Scientist: The target is bacterial small ribosomal subunit protein uS15.

Target sequence: MSLDKGTKEEITKKFQLHEKDTGSADVQIAILTEHITELKEHLKRSPKDQNSRLALLKLVGQRRKLLEYLNSTDTERYKNLIARLNLRK

Starting binder: PNLSRAELIAIRKELLRLLRAILKSGGANAMALLKEFWSLADIFKEGMRGYMEKNGIPDTPNIDEILTDPEAFDEFLYDEEDFEEFLNQ

Modelled complex:
Amino acid sequence: MSLDKGTKEEITKKFQLHEKDTGSADVQIAILTEHITELKEHLKRSPKDQNSRLALLKLVGQRRKLLEYLNSTDTERYKNLIARLNLRK
Amino acid sequence: PNLSRAELIAIRKELLRLLRAILKSGGANAMALLKEFWSLADIFKEGMRGYMEKNGIPDTPNIDEILTDPEAFDEFLYDEEDFEEFLNQ
Repeated sequence: MSLDKGTKEEITKKFQLHEKDTGSADVQIAILTEHITELKEHLKRSPKDQNSRLALLKLVGQRRKLLEYLNSTDTERYKNLIARLNLRK
Repeated sequence: PNLSRAELIAIRKELLRLLRAILKSGGANAMALLKEFWSLADIFKEGMRGYMEKNGIPDTPNIDEILTDPEAFDEFLYDEEDFEEFLNQ
């Protein structure tokens, strides 16, 4: 289950560091967070969908790596992003 | 089941090992590891609940939600020092 292109564009605009930013850690983390939310909602309706359970774990792991990278390179951006996304510190 | 503190620590370490293996794997191997991971996670969840009840550890936040939400579970698994302190309260 993949995230809609229009939703990705909206998230990119909200989290981009500048108008041409399509790949920063902030944007990628925000897109992953929305995708994770959609998979969690799907799994409420289809709890035995093992492919979606696997995908969810992989997305969470990928986001963890990016968050660790951001925290190690720019702690203030990390803190701001965590607050904006309502993520656990 | 009534698991000891040492058993819970050992199971958490194995869960983290399986999670890391899943994130590095693909296809049928990832699905096999996922099956092992969730089977052991169920044992961990029941053992944690029993341990917390036996030792009077408050269920706040709800441990079932933490251990069944892959996002929360990922955070829970990666913080070994907090986990061991949690078990000592």

None of these binders has been made or tested, so all structures and binding effects are predictions.

What does the binder swap Met31Gln do?

Colleague: Met31, in helix 2, rests against the target's Gln50 and Leu54. Predicted binding is reduced. Glutamine trades that packing for a hydrogen bond to target Asn51, probably a poor exchange for covering a greasy leucine.

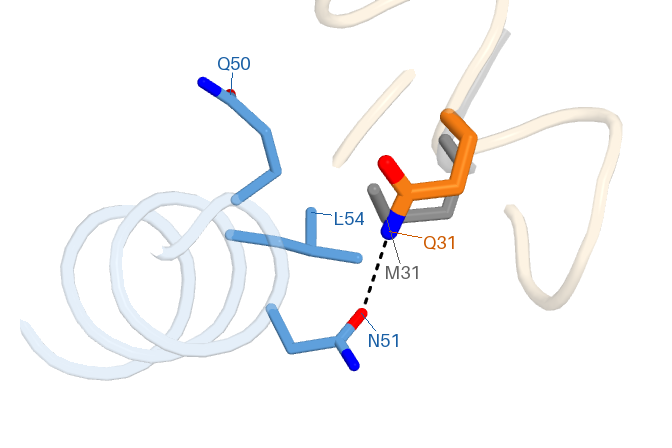
Met31Gln beside target Gln50, Asn51 and Leu54, with the old side chain gray, the new one orange and target residues blue. Dashes in these pictures mark polar contacts in a single prediction; a bond that most other predictions lack is treated as absent in the text.

Scientist: What about Gly26Ser with Tyr78Asp?

Colleague: Gly26, in a loop, grazes target Lys58, while Tyr78 in helix 4 lies against target Arg64. The pair reduces predicted binding. Serine remains peripheral. Aspartate forms a salt bridge with target Lys89 but sits near the like charge of target Glu68. Repulsion and lost packing may outweigh the bridge, though the swaps aren't separated.

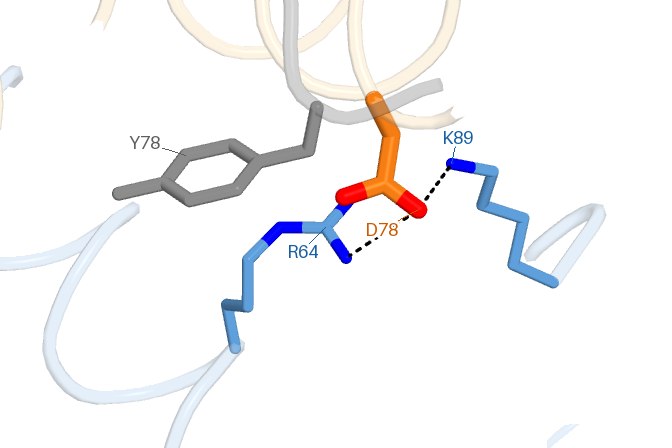
Tyr78Asp with target Arg64 and Lys89.

Scientist: And Pro70Leu plus Glu71Ile?

Colleague: Both are in helix 4. Pro70 touches target Leu56, and Glu71 forms salt bridges with target Lys40 and Arg63 while touching Val60. Predicted binding is reduced. This mutant can't be placed reliably on the target, so lost charge pairing is only a possible cause.

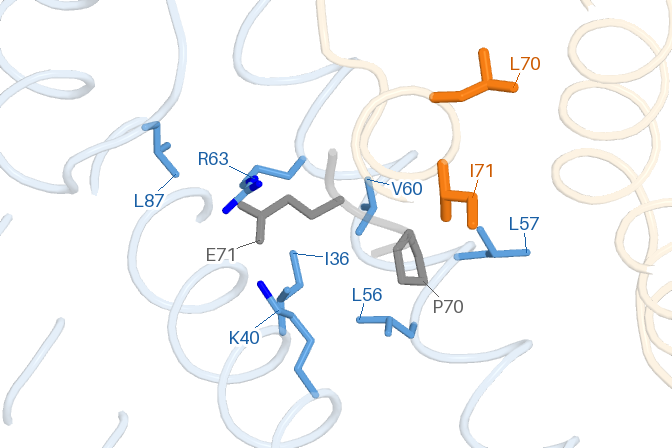
Pro70Leu and Glu71Ile laid onto the parent's pose, near target Lys40, Leu56, Val60 and Arg63.

Scientist: How does Tyr78Met fare alone?

Colleague: It replaces the ring lying against target Arg64, and predicted binding is reduced. Methionine's position is uncertain. Since both mutants lacking Tyr78 fall behind, a flat ring may suit that arginine best.

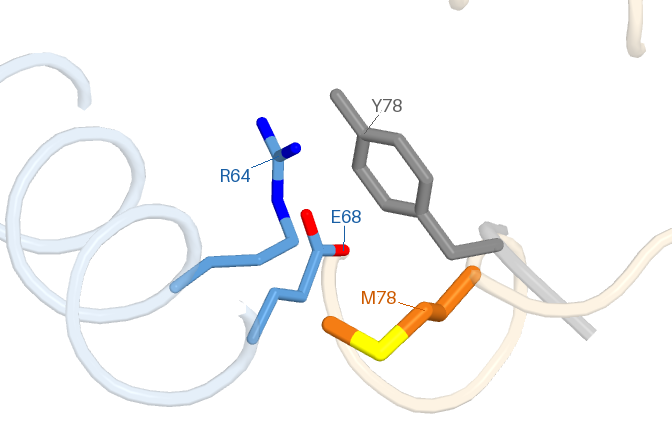
Tyr78Met with target Arg64 and Glu68.

Scientist: What happens with Asp69Tyr and Glu71Tyr?

Colleague: Asp69, in the loop before helix 4, pairs with target Lys40, and Glu71 pairs with that lysine and target Arg63. Predicted binding is greatly reduced. No dependable pose emerges, but removing both acids plausibly leaves this positive patch without partners.

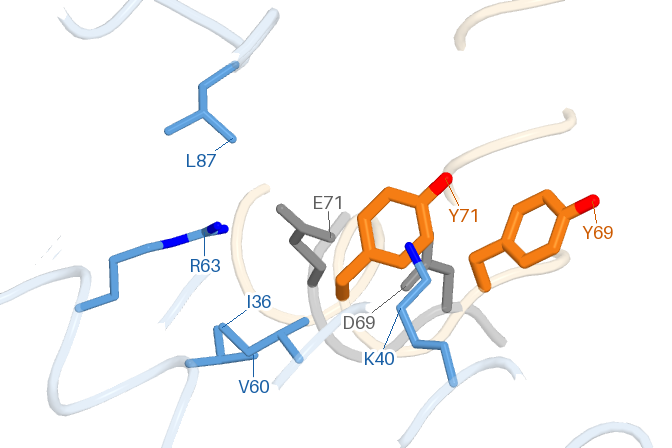
Asp69Tyr and Glu71Tyr laid onto the parent's pose, near target Ile36, Lys40, Val60 and Arg63.

Scientist: What about Leu19Lys in helix 1?

Colleague: Leu19 sits against target Leu57. Predicted binding is essentially unchanged, so the starting design remains the parent. Lysine keeps the contact, probably because its hydrocarbon stem can stand in for leucine. Binder Ile22 also reaches that leucine, and binder Tyr78 gains a hydrogen bond to target Glu68, while a backbone hydrogen bond between binder Asp74 and target Arg64 disappears.

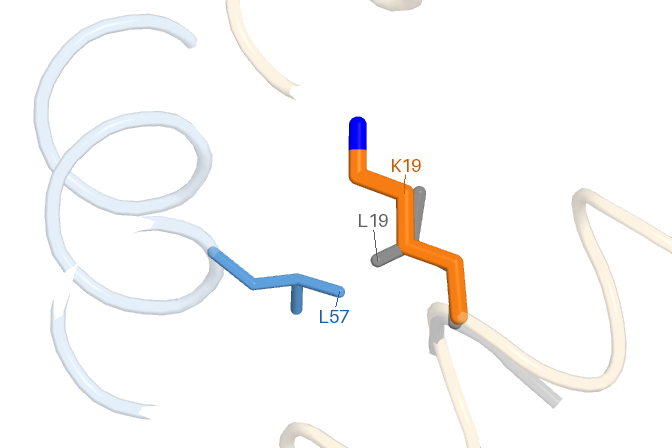
Leu19Lys with target Leu57.

Scientist: And Ile22Trp together with Glu75Gln?

Colleague: Ile22 in helix 1 only brushes target Leu54 and Lys58, and Glu75 in helix 4 hardly reaches target Arg64 and Arg88. This mutant has reduced predicted binding. Its placement is unreliable, and such faint starting contacts don't explain the loss.

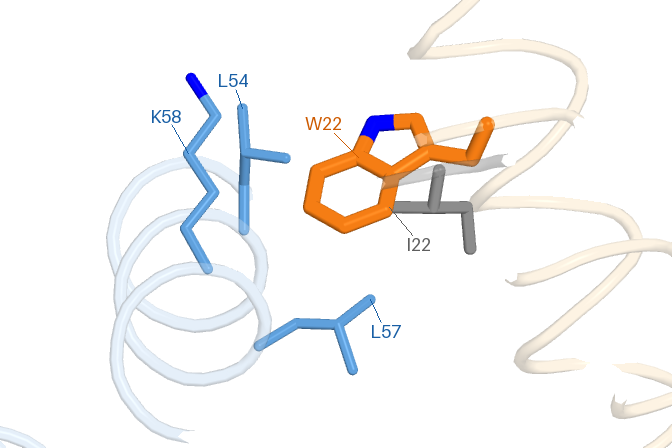
Ile22Trp with target Leu54, Leu57 and Lys58.

Scientist: What does Asp82Glu do?

Colleague: Asp82, in helix 5, has no lasting contact with the target. Predicted binding is greatly improved, and this mutant becomes the parent. Glutamate finds no steady partner here either. Elsewhere, binder Leu34 gains packing with target Gln50, and binder Glu71 with target Ile36 and Lys40, while binder Asp74 loses its backbone hydrogen bond. The longer acid may act indirectly, but its own contacts don't explain the gain.

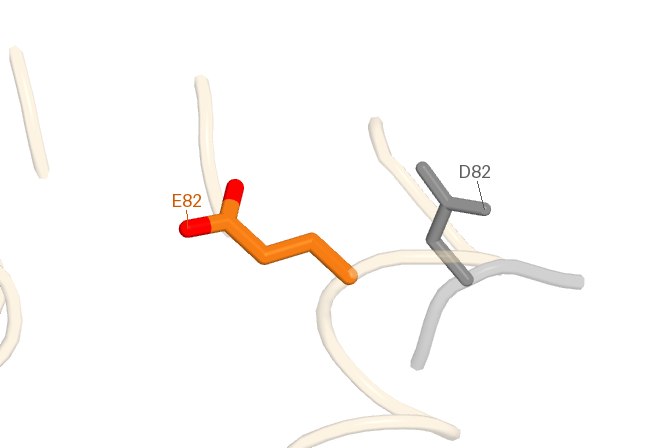
Asp82Glu, with no target residue close enough to draw.

Scientist: On that parent, what about Glu71Asp?

Colleague: Glu71 now lies against target Ile36 and Lys40 and bridges to Lys40 and Arg63. The swap sharply reduces predicted binding. Aspartate keeps both salt bridges but loses the packing. Binder Glu75 also loses its bridge to target Arg64, and binder Leu34 leaves target Gln50. Charge alone seems insufficient at position 71, where glutamate's extra carbon probably supplies reach and packing.

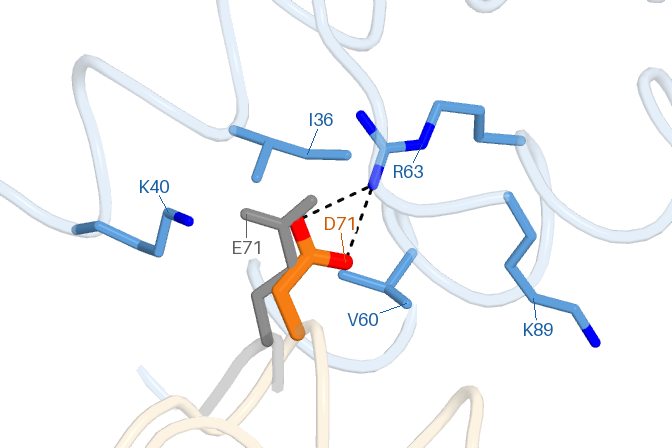
Glu71Asp with target Ile36, Lys40 and Arg63.

Scientist: How about Asp74Val with Glu75Asp?

Colleague: Both helix 4 acids pair with target Arg64, and Asp74 also touches target Val60. Predicted binding is about the same, so the parent stays. Valine keeps the Val60 contact without the salt bridge. Asp75 bridges to target Arg63 and Arg64, adding a backbone hydrogen bond to the latter. Gains and losses may cancel.

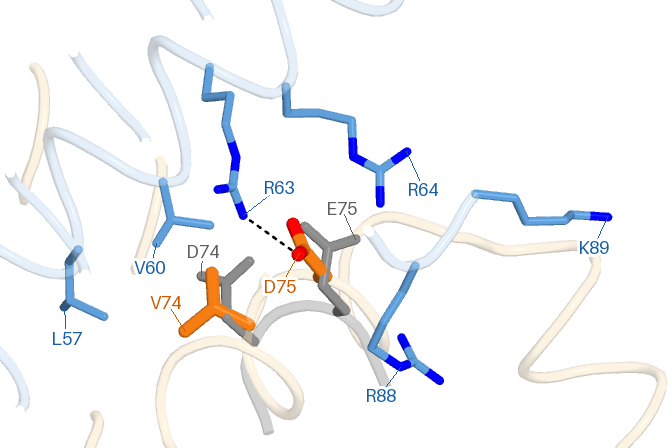
Asp74Val and Glu75Asp with target Val60, Arg63 and Arg64.

Scientist: And Leu23Ile plus Met31Leu?

Colleague: Leu23 in helix 1 leans on target Lys58, and Met31 covers target Gln50 and Leu54. Predicted binding is greatly reduced. Leu31 keeps methionine's partners, but Ile23 only skims the target, and binder Glu71 loses its packing. Isoleucine branches closer to the backbone and may fit poorly, although either swap could contribute.

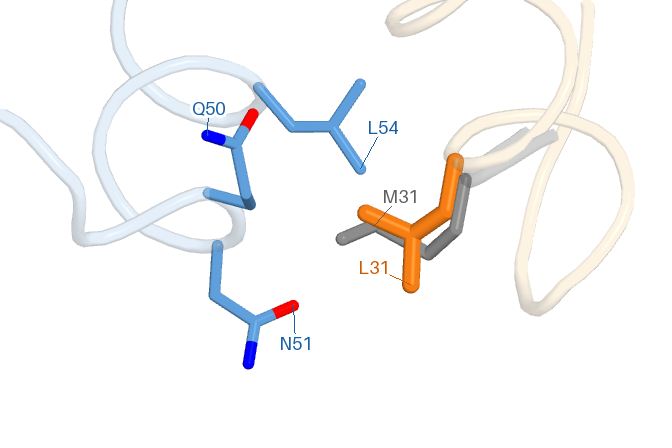
Met31Leu with target Gln50, Asn51 and Leu54.

Scientist: What comes of Ile22Lys with Leu23Gly?

Colleague: Ile22 lightly touches target Leu54 and Lys58, while Leu23 rests on that lysine. Together the swaps reduce predicted binding. Lys22 settles against target Leu54 and Leu57, but Gly23 holds no contact. The new packing apparently can't replace the missing leucine side chain.

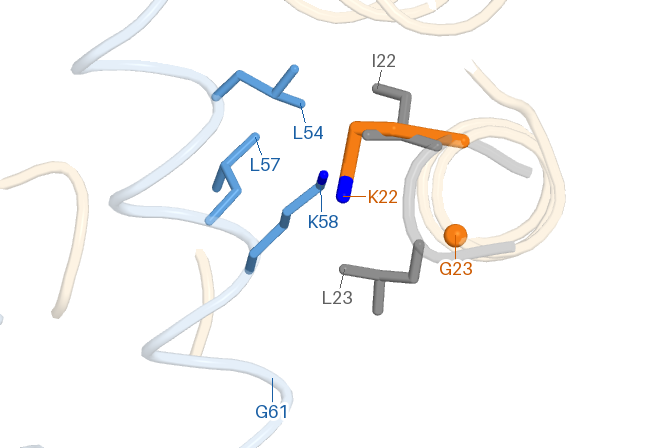
Ile22Lys and Leu23Gly with target Leu54, Leu57, Lys58 and Gly61.

Scientist: What about Leu34Ser and Trp38Tyr in helix 2?

Colleague: Leu34 contacts target Gln50 and Leu54, and Trp38 lies against target Arg53 and Leu57. Predicted binding is improved, and both swaps join the parent. Serine still touches Leu54. Tyrosine keeps tryptophan's partners and adds a hydrogen bond to the backbone of target Arg53. In helix 1, binder Ile22 and Leu23 gain contacts with target Lys58 and Gly61 respectively, while binder Leu19 leaves target Leu57. The new bond and smaller side chains may seat the helices better, but neither swap can take sole credit.

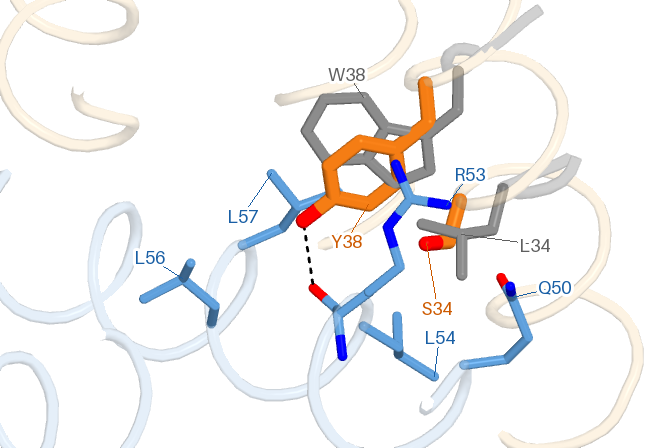
Leu34Ser and Trp38Tyr with target Gln50, Arg53, Leu54 and Leu57.

Scientist: Then what does Ser34Val do?

Colleague: Ser34 sits against target Leu54. With valine, predicted binding is reduced. That contact survives, but binder Tyr38 loses its hydrogen bond and the helix 1 contacts revert. Serine's small size may allow an arrangement that valine obstructs.

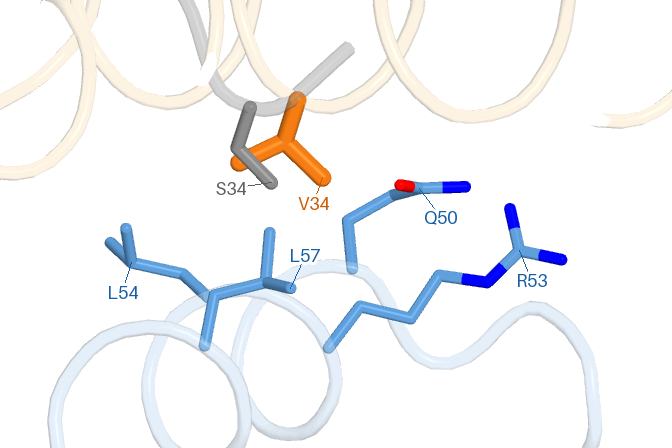
Ser34Val with target Gln50, Arg53, Leu54 and Leu57.

Scientist: And Asp74Val by itself?

Colleague: Asp74 touches target Val60 and pairs with target Arg64. The swap improves predicted binding and is carried forward. Valine gives up the bridge but stays against Val60, probably a better match for that nonpolar side chain. Binder Glu75 gains packing with target Val60 and a bridge to Arg63, and binder Leu19 returns to target Leu57. Glu75Asp may have masked this benefit earlier, though the parent also differs.

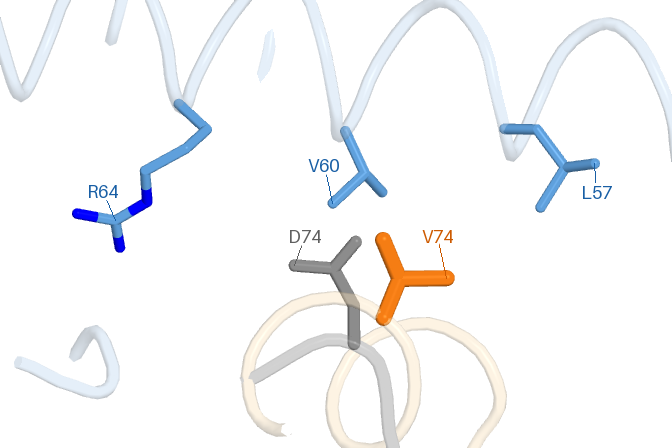
Asp74Val with target Leu57, Val60 and Arg64.

Scientist: How do Phe37Tyr and Asp69Leu fare?

Colleague: Phe37 in helix 2 rests on target Leu57, and Asp69 both touches and pairs with target Lys40. Predicted binding is reduced. Tyrosine preserves the ring's contact, whereas Leu69 has no steady partner, and binder Glu71 loses its bridge to target Arg63. The missing acid is the likelier cause, though it isn't isolated.

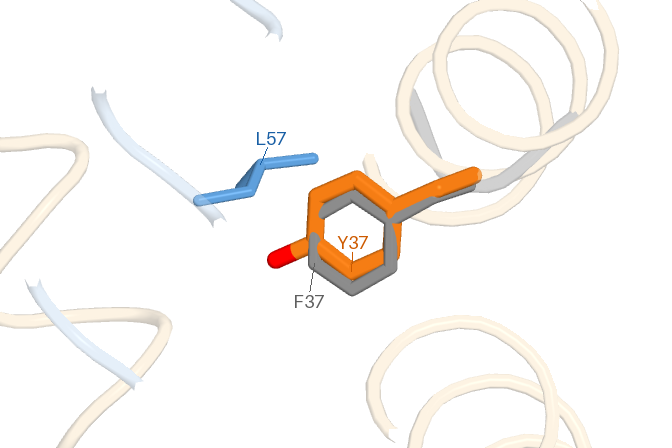
Phe37Tyr with target Leu57.

Scientist: What about Leu23Lys with Tyr38Pro?

Colleague: Leu23 covers target Lys58 and Gly61. Tyr38 lies against target Arg53 and Leu57 and bonds to the arginine's backbone. Predicted binding is strongly reduced. Lys23 brings positive charge near target Lys65, and Pro38 retains only the Arg53 packing. Repulsion, the lost ring and proline's tendency to disrupt helices could all contribute.

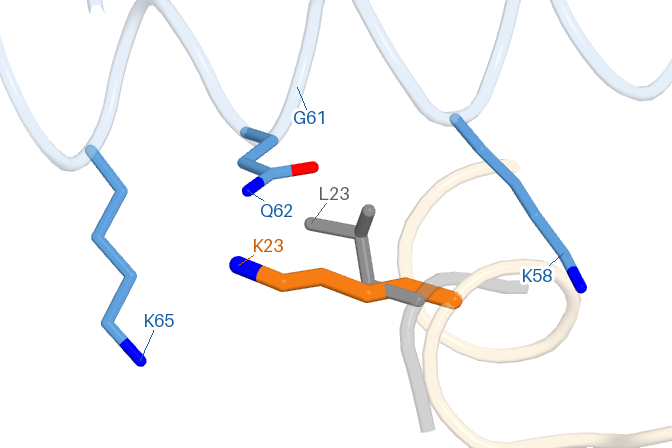
Leu23Lys with target Lys58, Gly61, Gln62 and Lys65.

Scientist: And Asp69Pro?

Colleague: It replaces the loop acid paired with target Lys40, and predicted binding is greatly reduced. Proline makes no lasting contact. Binder Asn62, Glu65 and Ala72 all let go of target Arg88, although binder Asp79 picks it up. The lost charge probably matters, and proline may also reshape the loop.

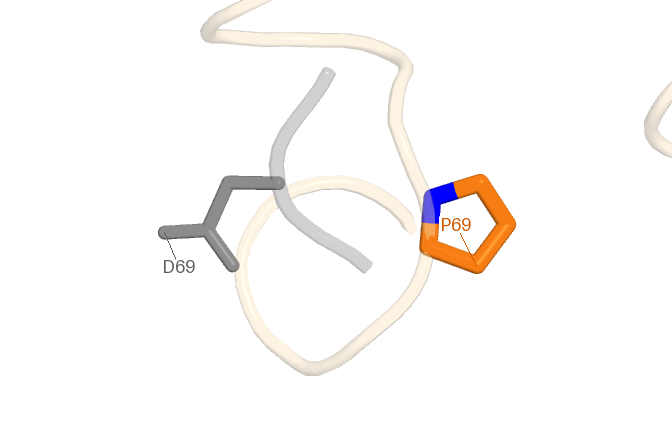
Asp69Pro with the parent laid onto the mutant's pose and no target residue close enough to draw.

Scientist: Which design comes out best overall?

Colleague: The one carrying Leu34Ser, Trp38Tyr, Asp74Val and Asp82Glu. Its predicted binding is greatly improved over the start, and its interface is modelled with confidence.

Final binder: PNLSRAELIAIRKELLRLLRAILKSGGANAMALSKEFYSLADIFKEGMRGYMEKNGIPDTPNIDEILTDPEAFVEFLYDEEEFEEFLNQ

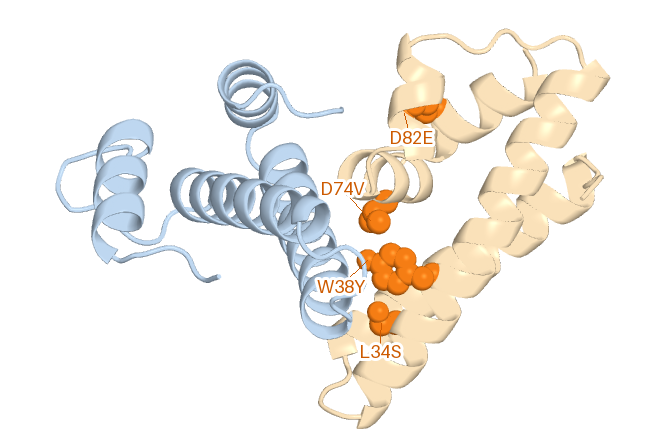
The final complex, with the target pale blue, the binder pale orange and side chains that differ from the start as orange spheres.

Scientist: So what does this target want from a binder?

Colleague: The predictions favor mostly nonpolar packing along the target helix from Gln50 to Arg64. On the binder, that means leucine at 23, methionine at 31, valine at 74 and aromatic rings at 37, 38 and 78. A small serine at 34 pairs well with tyrosine at 38, which can then bond to the target's backbone. Position 19 tolerates lysine as well as leucine.

They also favor acids facing the target's positive residues. Binder Asp69 meets target Lys40, binder Glu71 spans target Lys40 and Arg63, and binder Glu75 meets target Arg63 and Arg64. Glutamate is preferred at binder position 82 too. It pairs with target Arg88 in the final model, although its benefit appears before that contact does.

The predictions argue against shortening binder Glu71, removing the acids at 69 and 71, or putting a like charge beside target Lys65 or Glu68. Mutants with proline at binder position 38 or 69 fall far behind, and every mutant replacing Leu23 loses ground, though always alongside another swap. Size and shape appear to matter as much as charge, so even a conservative swap can be costly.